The target is an SMI1/KNR4 family protein from Ottowia: MNNSIIGMDFFKTETLPEYFSFPPDFVNFISLKKPPNLFPWWLMCHYPGTSDAWLKLLRRSYPARQLIPFAKYDYTDDIACFDASLPSKNPSVYYIHMFATPGWENRGNVIDFNAWLQAALEDARRDKEDVQ

The starting design is a 68-residue minibinder: MKKKYKKIDAEELKKEFEKFREKHGKDLSPKNFKKFRDLIYKKYPDIKRHKDFDILEATILLLWEESQ

A model of the two together, with the target as the first chain:
């Protein structure tokens, strides 16, 4: 539906795998007129050039992985990435701790974007409670 | 209730970036990016509590990328 808009707008210098497409639920979420605030998570696509730059850093750090980054946790060096190691309409989401020694960066995964989104909304809710 | 904090502007960030490059080289490495970013956060410690922290992180990353 909007692969050209998302891919073309976010990744100008890095080439995505030809089989990769963003999950429909991610496309739907970023298309919302007033999306929920995910802080401390933030979406890389909200800041032009950022998706491309994180992908460059990811590829330099962990060249054996096929991951497409889409979100950053503001309090840590964790990013959320779609698994692009295999074709999928609904890839799993990996939590990558950037700057970890290669082999130690994987901090878990969830089944898909919606699972990530529910976890991110819960993180946001808990963060508000801690601030009071 | 929000406390005012020291705000870095674009010119100050560029000055800090150029100082860092003189000491650590022009290489775009993940290690050097992390070192520069962490230096900025240490120098401006209140910035991590500001709602515009994501904008600063994105700006630092893009400044680093554009200068390679």
């Amino acid at each position: 539906m909007n692969n050209s808009i998302i891919g073309m707008d976010f990744f100008k210098t890095e080439t995505l795998p030809e089989y990769f497409s963003f999950p429909p639920d991610f496309v739907n979420f970023i298309s919302l007129k007033k999306p929920p605030n995910l802080f401390p998570w933030w979406l890389m696509c909200h800041y032009p050039g950022t998706s491309d730059a994180w992908l460059k850093l990811l590829r330099r750090s962990y060249p054996a992985r096929q991951l497409i980054p889409f979100a950053k946790y503001d309090y840590t060096d964790d990013i959320a990435c779609f698994d692009a190691s295999l074709p999928s309409k609904n890839p799993s989401v990996y939590y990558i701790h950037m700057f970890a020694t290669p082999g130690w960066e994987n901090r878990g995964n969830v089944i898909d974007f919606n699972a990530w989104l529910q976890a991110a909304l819960e993180d946001a809710r808990r963060d508000k409670e801690d601030v009071q | 209730m929000k406390k005012k904090y020291k705000k870095i502007d674009a010119e100050e960030l560029k000055k800090e970036f150029e100082k860092f490059r003189e000491k650590h080289g022009k290489d775009l490495s993940p290690k050097n990016f992390k070192k520069f970013r962490d230096l900025i956060y240490k120098k401006y410690p209140d910035i991590k509590r500001h709602k515009d922290f994501d904008i600063l992180e994105a700006t630092i990353l893009l400044l680093w990328e554009e200068s390679q």

The target's site combines a helical face (Thr50, Ala53, Trp54, Leu57) with the aromatic rings of Trp42, Tyr47 and Phe99 and the charges of Lys56, Arg60, Lys72, Asp74 and Asp77. The binder meets it mainly with helices 2 and 3. All structures and effects on binding described here come from computed models of the complex, not from measurements.

Round 1 makes the binder edits P30Y and F53K. Pro30, in helix 2, rests against the target's Leu57 and Arg60, while Phe53, in helix 3, has no regular partner. Together the edits are predicted to impair binding. No reliable pose emerges; tyrosine may be too bulky for proline's place, but either edit could be responsible.

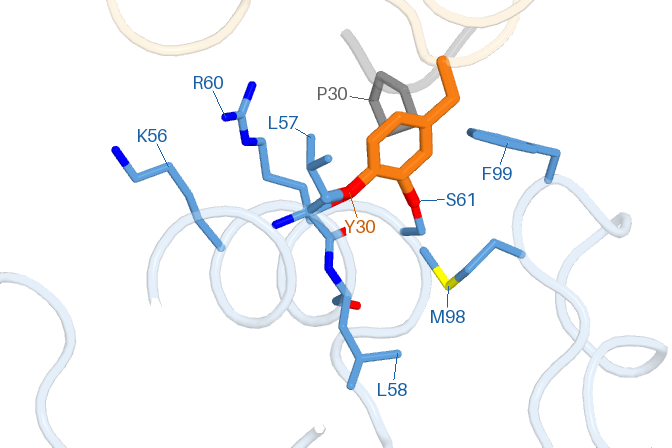
P30Y near the target's Leu57, Arg60 and Ser61, with the old side chain gray, the new one orange and target residues blue. Throughout, dashed lines are the polar contacts of just the one model drawn; the text goes by what most predictions agree on, which may be fewer bonds.

Round 2 pairs K34L with E65P. Lys34 lies against the target's Phe99, and Glu65 touches the target's Ala53 and forms a salt bridge with its Lys56. Predicted affinity is far lower, and the binder's placement is uncertain. Proline lacks a backbone amide hydrogen, so it may disrupt helix 3.

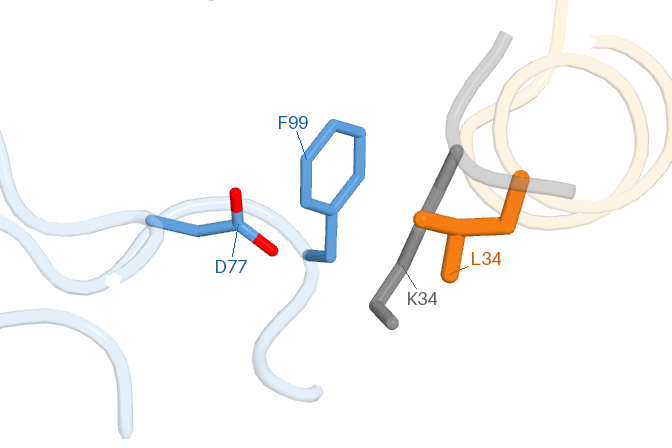
K34L beside the target's Asp77 and Phe99.

Round 3 tries P30E and D54E, changing the proline beside the target's Leu57 and an aspartate that hydrogen-bonds to its Tyr47. This is expected to hurt badly. With no dependable pose, we can only suspect that longer, charged side chains fit these spots poorly.

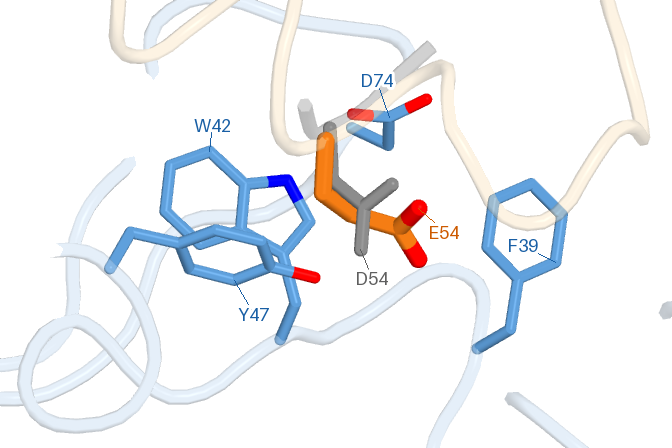
D54E among the target's Trp42, Tyr47 and Asp74.

Round 4 puts E57K and L62H into helix 3. Glu57 contacts the target's Trp42 and pairs with its Lys72; Leu62 covers its Gly49 and Thr50. The edits are expected to reduce affinity sharply. The complex is poorly defined, but reversing the charge plausibly turns a salt bridge into repulsion.

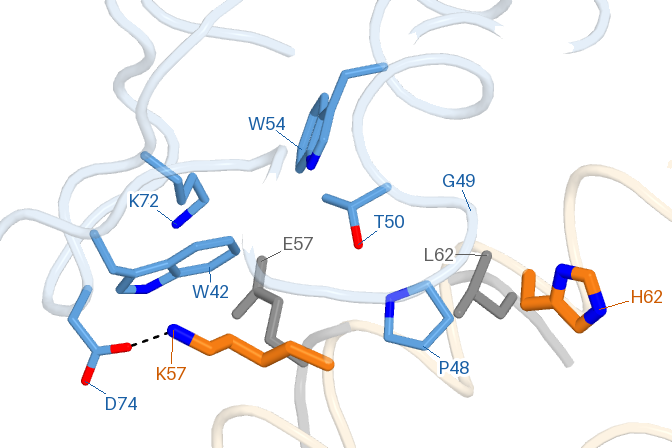
E57K and L62H with the target's Trp42, Gly49, Thr50 and Lys72.

Round 5 combines F53R with L61I. Of the old residues, only Leu61 consistently meets the target, at Ala53 and Trp54. Predicted affinity is lower, and there is no trustworthy pose to explain why.

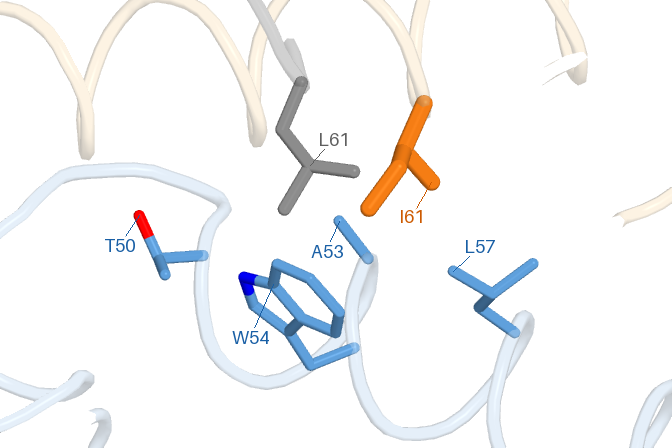
L61I near the target's Ala53, Trp54 and Leu57.

In round 6, K34E and I55K replace residues that lie against the target's Phe99 and Tyr47, respectively. The pair is predicted to impair binding severely. The new contacts cannot be assigned, though trading isoleucine for a charge may spoil a nonpolar contact with the ring.

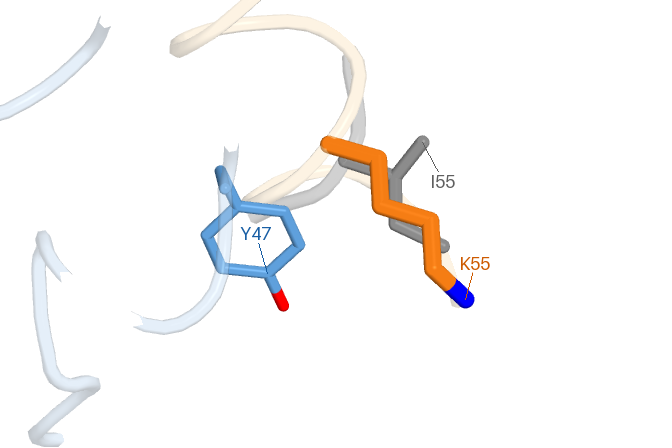
I55K beside the target's Tyr47.

Round 7 brings L28K and L62V. The backbone of Leu28, in a loop, hydrogen-bonds to the target's Arg60, and Leu62 sits over its Gly49 and Thr50. Predicted affinity is far higher, and this design replaces the start as the current lead. Val62 keeps both partners, while the binder's Ala58 gains the target's Thr50 and Pro30 gains its Ser61. The smaller valine may let helix 3 settle closer, though neither edit is tested alone. The polar changes do not explain the gain: Lys28 loses the hydrogen bond and puts a like charge near Arg60, and the binder's Glu65 loses its salt bridge.

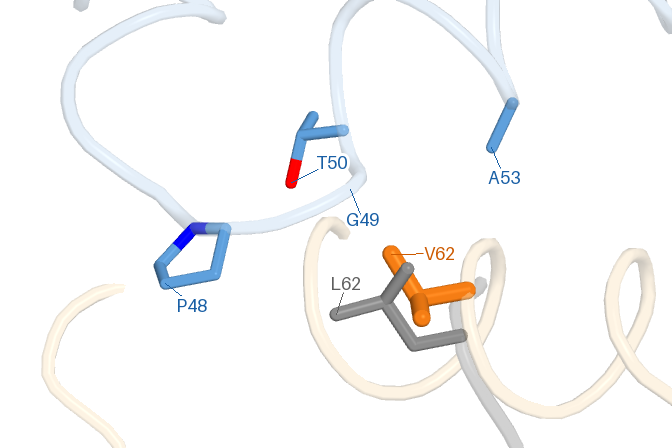
L62V beside the target's Gly49 and Thr50.

Round 8 applies A58S and L61I. Ala58 touches the target's Trp42, Tyr47 and Thr50, and Leu61 its Ala53, Trp54 and Leu57. The combination is expected to enhance affinity, so both edits are kept. Ser58 gives up Trp42 but hydrogen-bonds to Thr50, and Ile61 retains leucine's partners. The binder's loop residues Arg49 and His50 also reach the target's Tyr75 and Phe39. The new hydroxyl is a plausible contributor. L61I also appeared in the unfavorable round 5, so it cannot simply be credited.

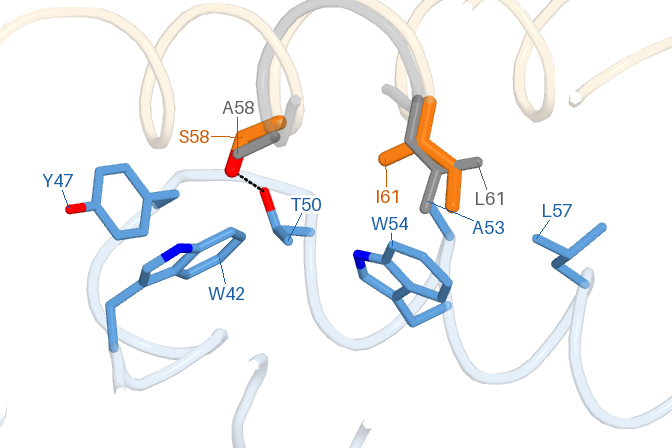
A58S and L61I against the target's Tyr47, Thr50, Trp54 and Leu57.

Round 9 tests R21Q and D54P. Arg21, in helix 1, has no steady target contact; Asp54 touches the target's Trp42 and hydrogen-bonds to its Tyr47. The edits are predicted to improve binding, and both join the current lead. Gln21 stays out of the interface, while Pro54 loses the hydrogen bond but nestles against the target's Trp42, Tyr47 and Asp74. A compact, uncharged ring may suit this aromatic and acidic patch, and helices tolerate proline best near their start.

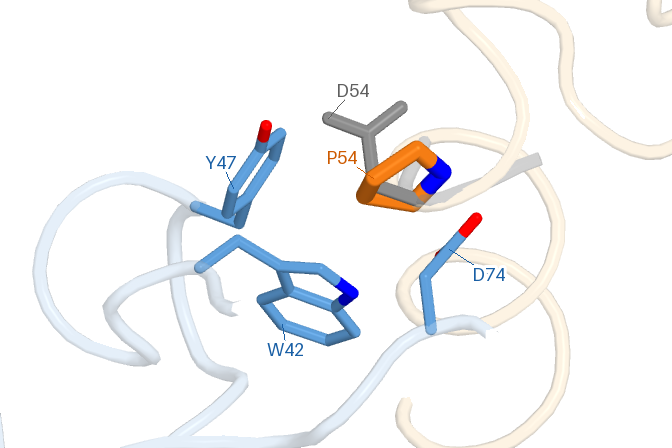
D54P among the target's Trp42, Tyr47 and Asp74.

Round 10 makes P30A and H50K. Pro30 contacts the target's Leu57, Arg60 and Ser61, whereas His50 no longer has a regular partner. Predicted affinity is lower. Lys50 reaches the target's Phe39, and Ala30 touches its Leu57 and Phe99 but leaves Arg60 and Ser61. Alanine may cover that helical surface less well.

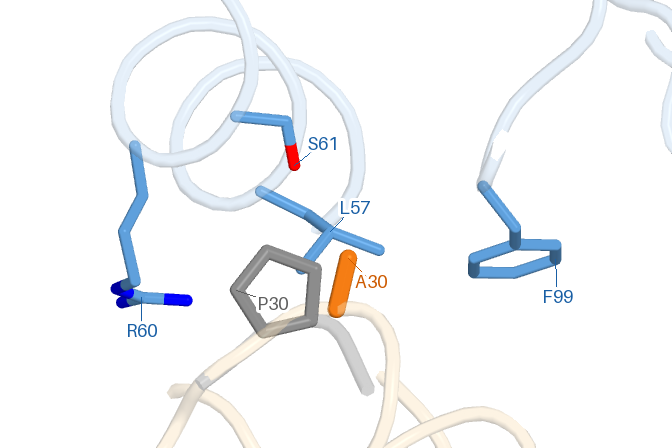
P30A near the target's Leu57, Arg60, Ser61 and Phe99.

Round 11 couples H50K, in the loop, with W64F, whose tryptophan only grazes the target's Arg60. This is expected to hurt. Neither new residue holds a target contact, so the interface offers no clear explanation.

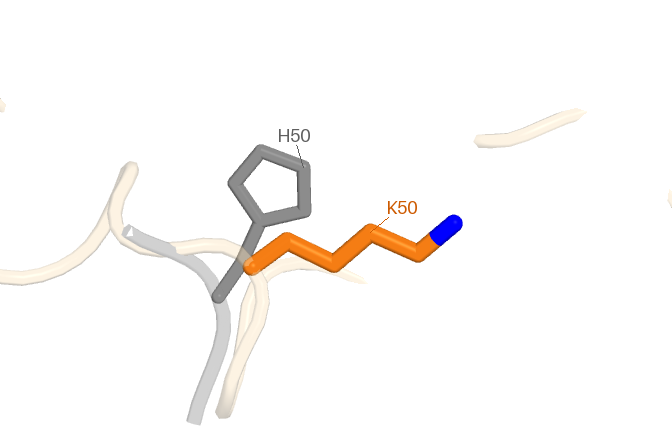
H50K, with no target residue close enough to be drawn.

Round 12 joins P30A, beside the target's Leu57, to L39S, at a helix 2 position outside the interface. The pair is expected to reduce affinity. Ala30 now touches only the target's Phe99. The echo of round 10 suggests that proline matters, although serine could also weaken the binder's own fold.

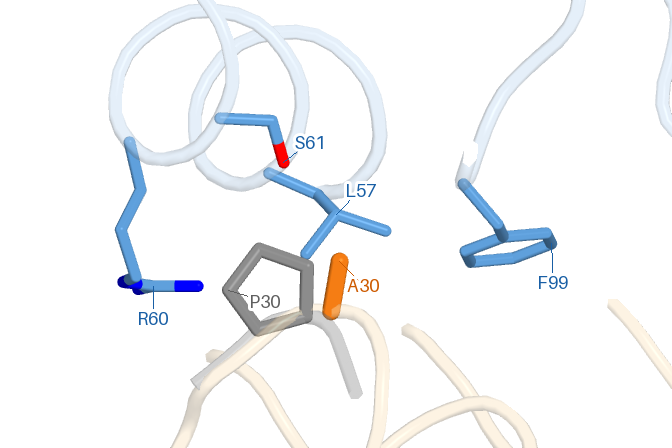
P30A with the target's Leu57, Arg60, Ser61 and Phe99.

Round 13 introduces R37Q and I55D. Arg37 forms a salt bridge with the target's Asp77, and Ile55 leans on its Tyr47. Predicted affinity is much lower. Gln37 loses the bridge, and Asp55 moves to the target's Trp42 and Lys72, gaining a salt bridge but approaching the like charge of Asp74. The binder's Ser58 leaves the target's Tyr47 and Thr50 for its Trp54. A new ion pair apparently cannot repay a shifted interface.

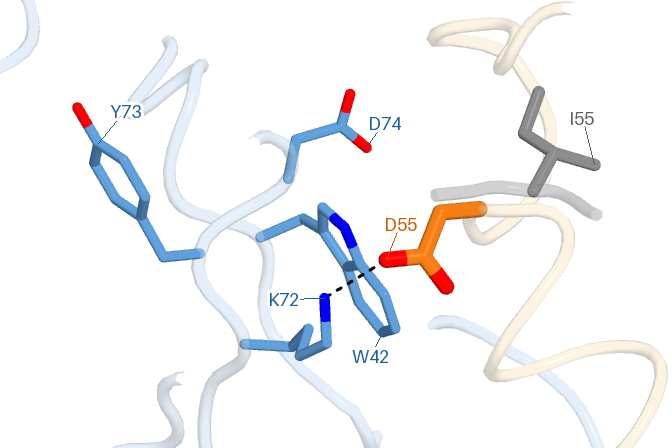
I55D near the target's Trp42, Lys72 and Asp74, with the old binder laid onto the new pose.

Round 14 tries F53R and Q68N. In the current lead Phe53 touches the target's Asp74, while the terminal Gln68 has no partner. Predicted affinity is about the same, and neither edit is kept. Arg53 adds a salt bridge to Asp74, perhaps offset by the cost of taking both charges out of water.

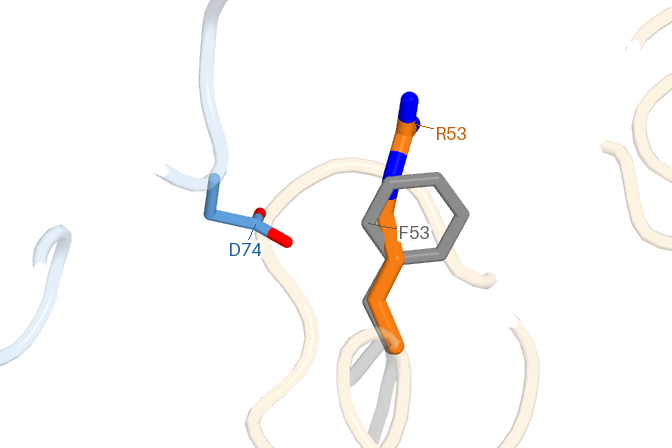
F53R beside the target's Asp74.

In round 15, F53L and I55F alter the residues facing the target's Asp74 and Tyr47. Binding is predicted to be essentially unchanged, so the current lead stands. Both contacts persist, suggesting that these positions accept more than one nonpolar shape.

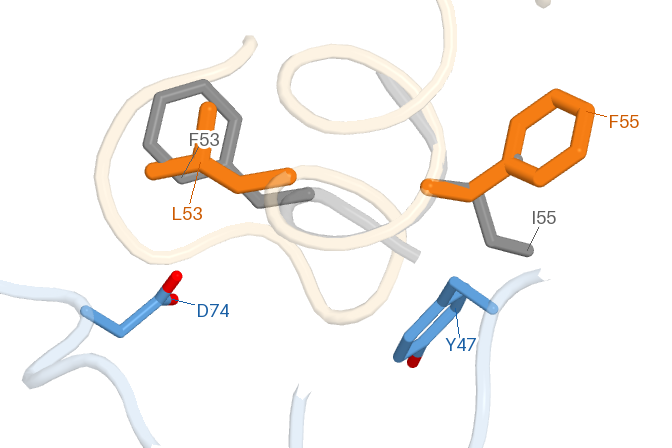
F53L and I55F with the target's Asp74 and Tyr47.

Round 16 makes P30W and R37D, replacing the proline on the target's helix and the arginine paired with its Asp77. The edits are predicted to impair binding greatly. No credible pose results; tryptophan may crowd the helix, and aspartate would probably repel Asp77.

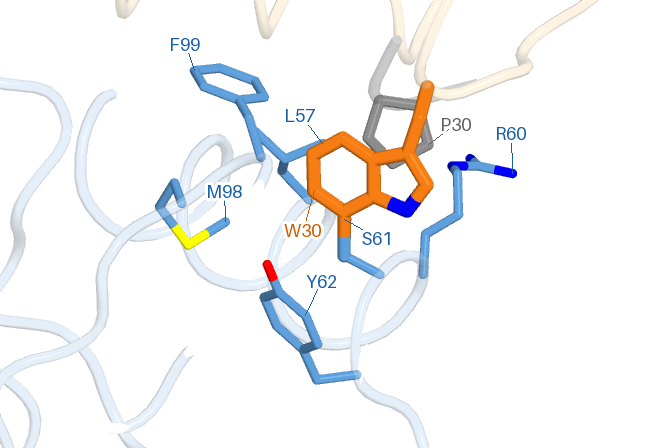
P30W near the target's Leu57, Arg60, Ser61 and Phe99.

Round 17 combines I55V, against the target's Tyr47, with V62Q, over its Gly49. They are expected to reduce affinity substantially. Val55 keeps its partner, and Gln62 hydrogen-bonds to the Gly49 backbone. Elsewhere, however, the binder's Pro30 loses the target's Leu57 and Arg60, and Arg49 loses its Tyr75. The longer glutamine may tilt the binder, disturbing distant contacts.

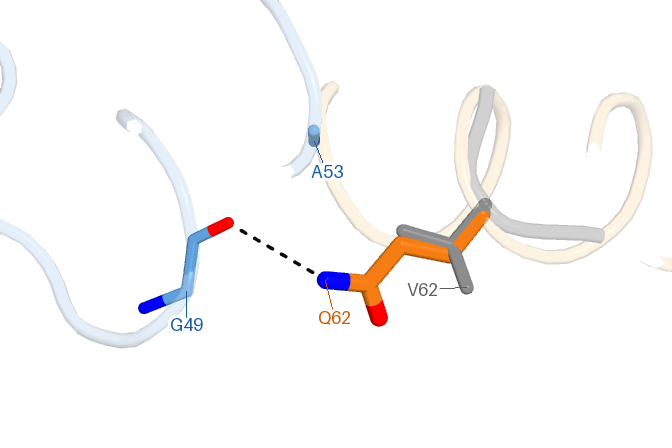
V62Q near the target's Gly49 and Ala53, with the old binder laid onto the new pose.

The best design comes from round 9 and carries R21Q, L28K, D54P, A58S, L61I and L62V, with predicted affinity far higher than at the start: MKKKYKKIDAEELKKEFEKFQEKHGKDKSPKNFKKFRDLIYKKYPDIKRHKDFPILESTIIVLWEESQ

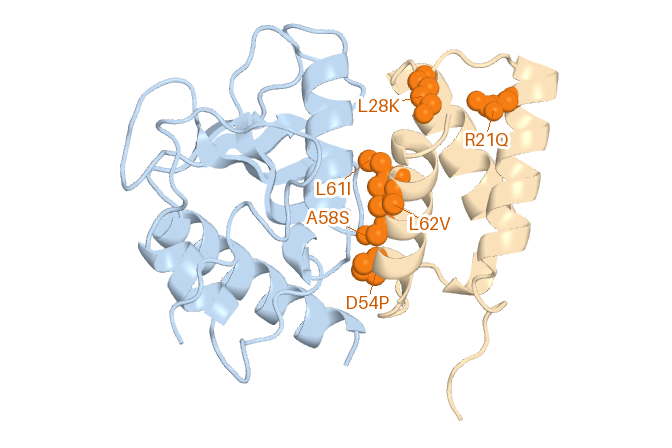
The final complex, with the target pale blue, the binder pale orange and side chains that differ from the start as orange spheres.

Because edits came in pairs, preferences at single positions remain inferences. On binder helix 3, the predictions favor compact side chains: proline at 54 against the target's Trp42 and Tyr47, a small hydroxyl at 58 for its Thr50, an aliphatic residue at 61 for its Ala53, Trp54 and Leu57, and valine at 62 over its Gly49. Binder position 55 does best with a sizeable nonpolar group, while 53 is permissive in the improved design.

On helix 2, the predictions favor keeping Pro30, with Phe33 and Lys34 covering the target's Phe99. They also favor matched charges, with binder Arg37 facing target Asp77 and binder Glu57 facing target Lys72. They argue against reversing those charges, placing a charge at 55, putting a larger polar residue at 62 or a proline at 65, and gaining a polar bond at the expense of the surrounding fit.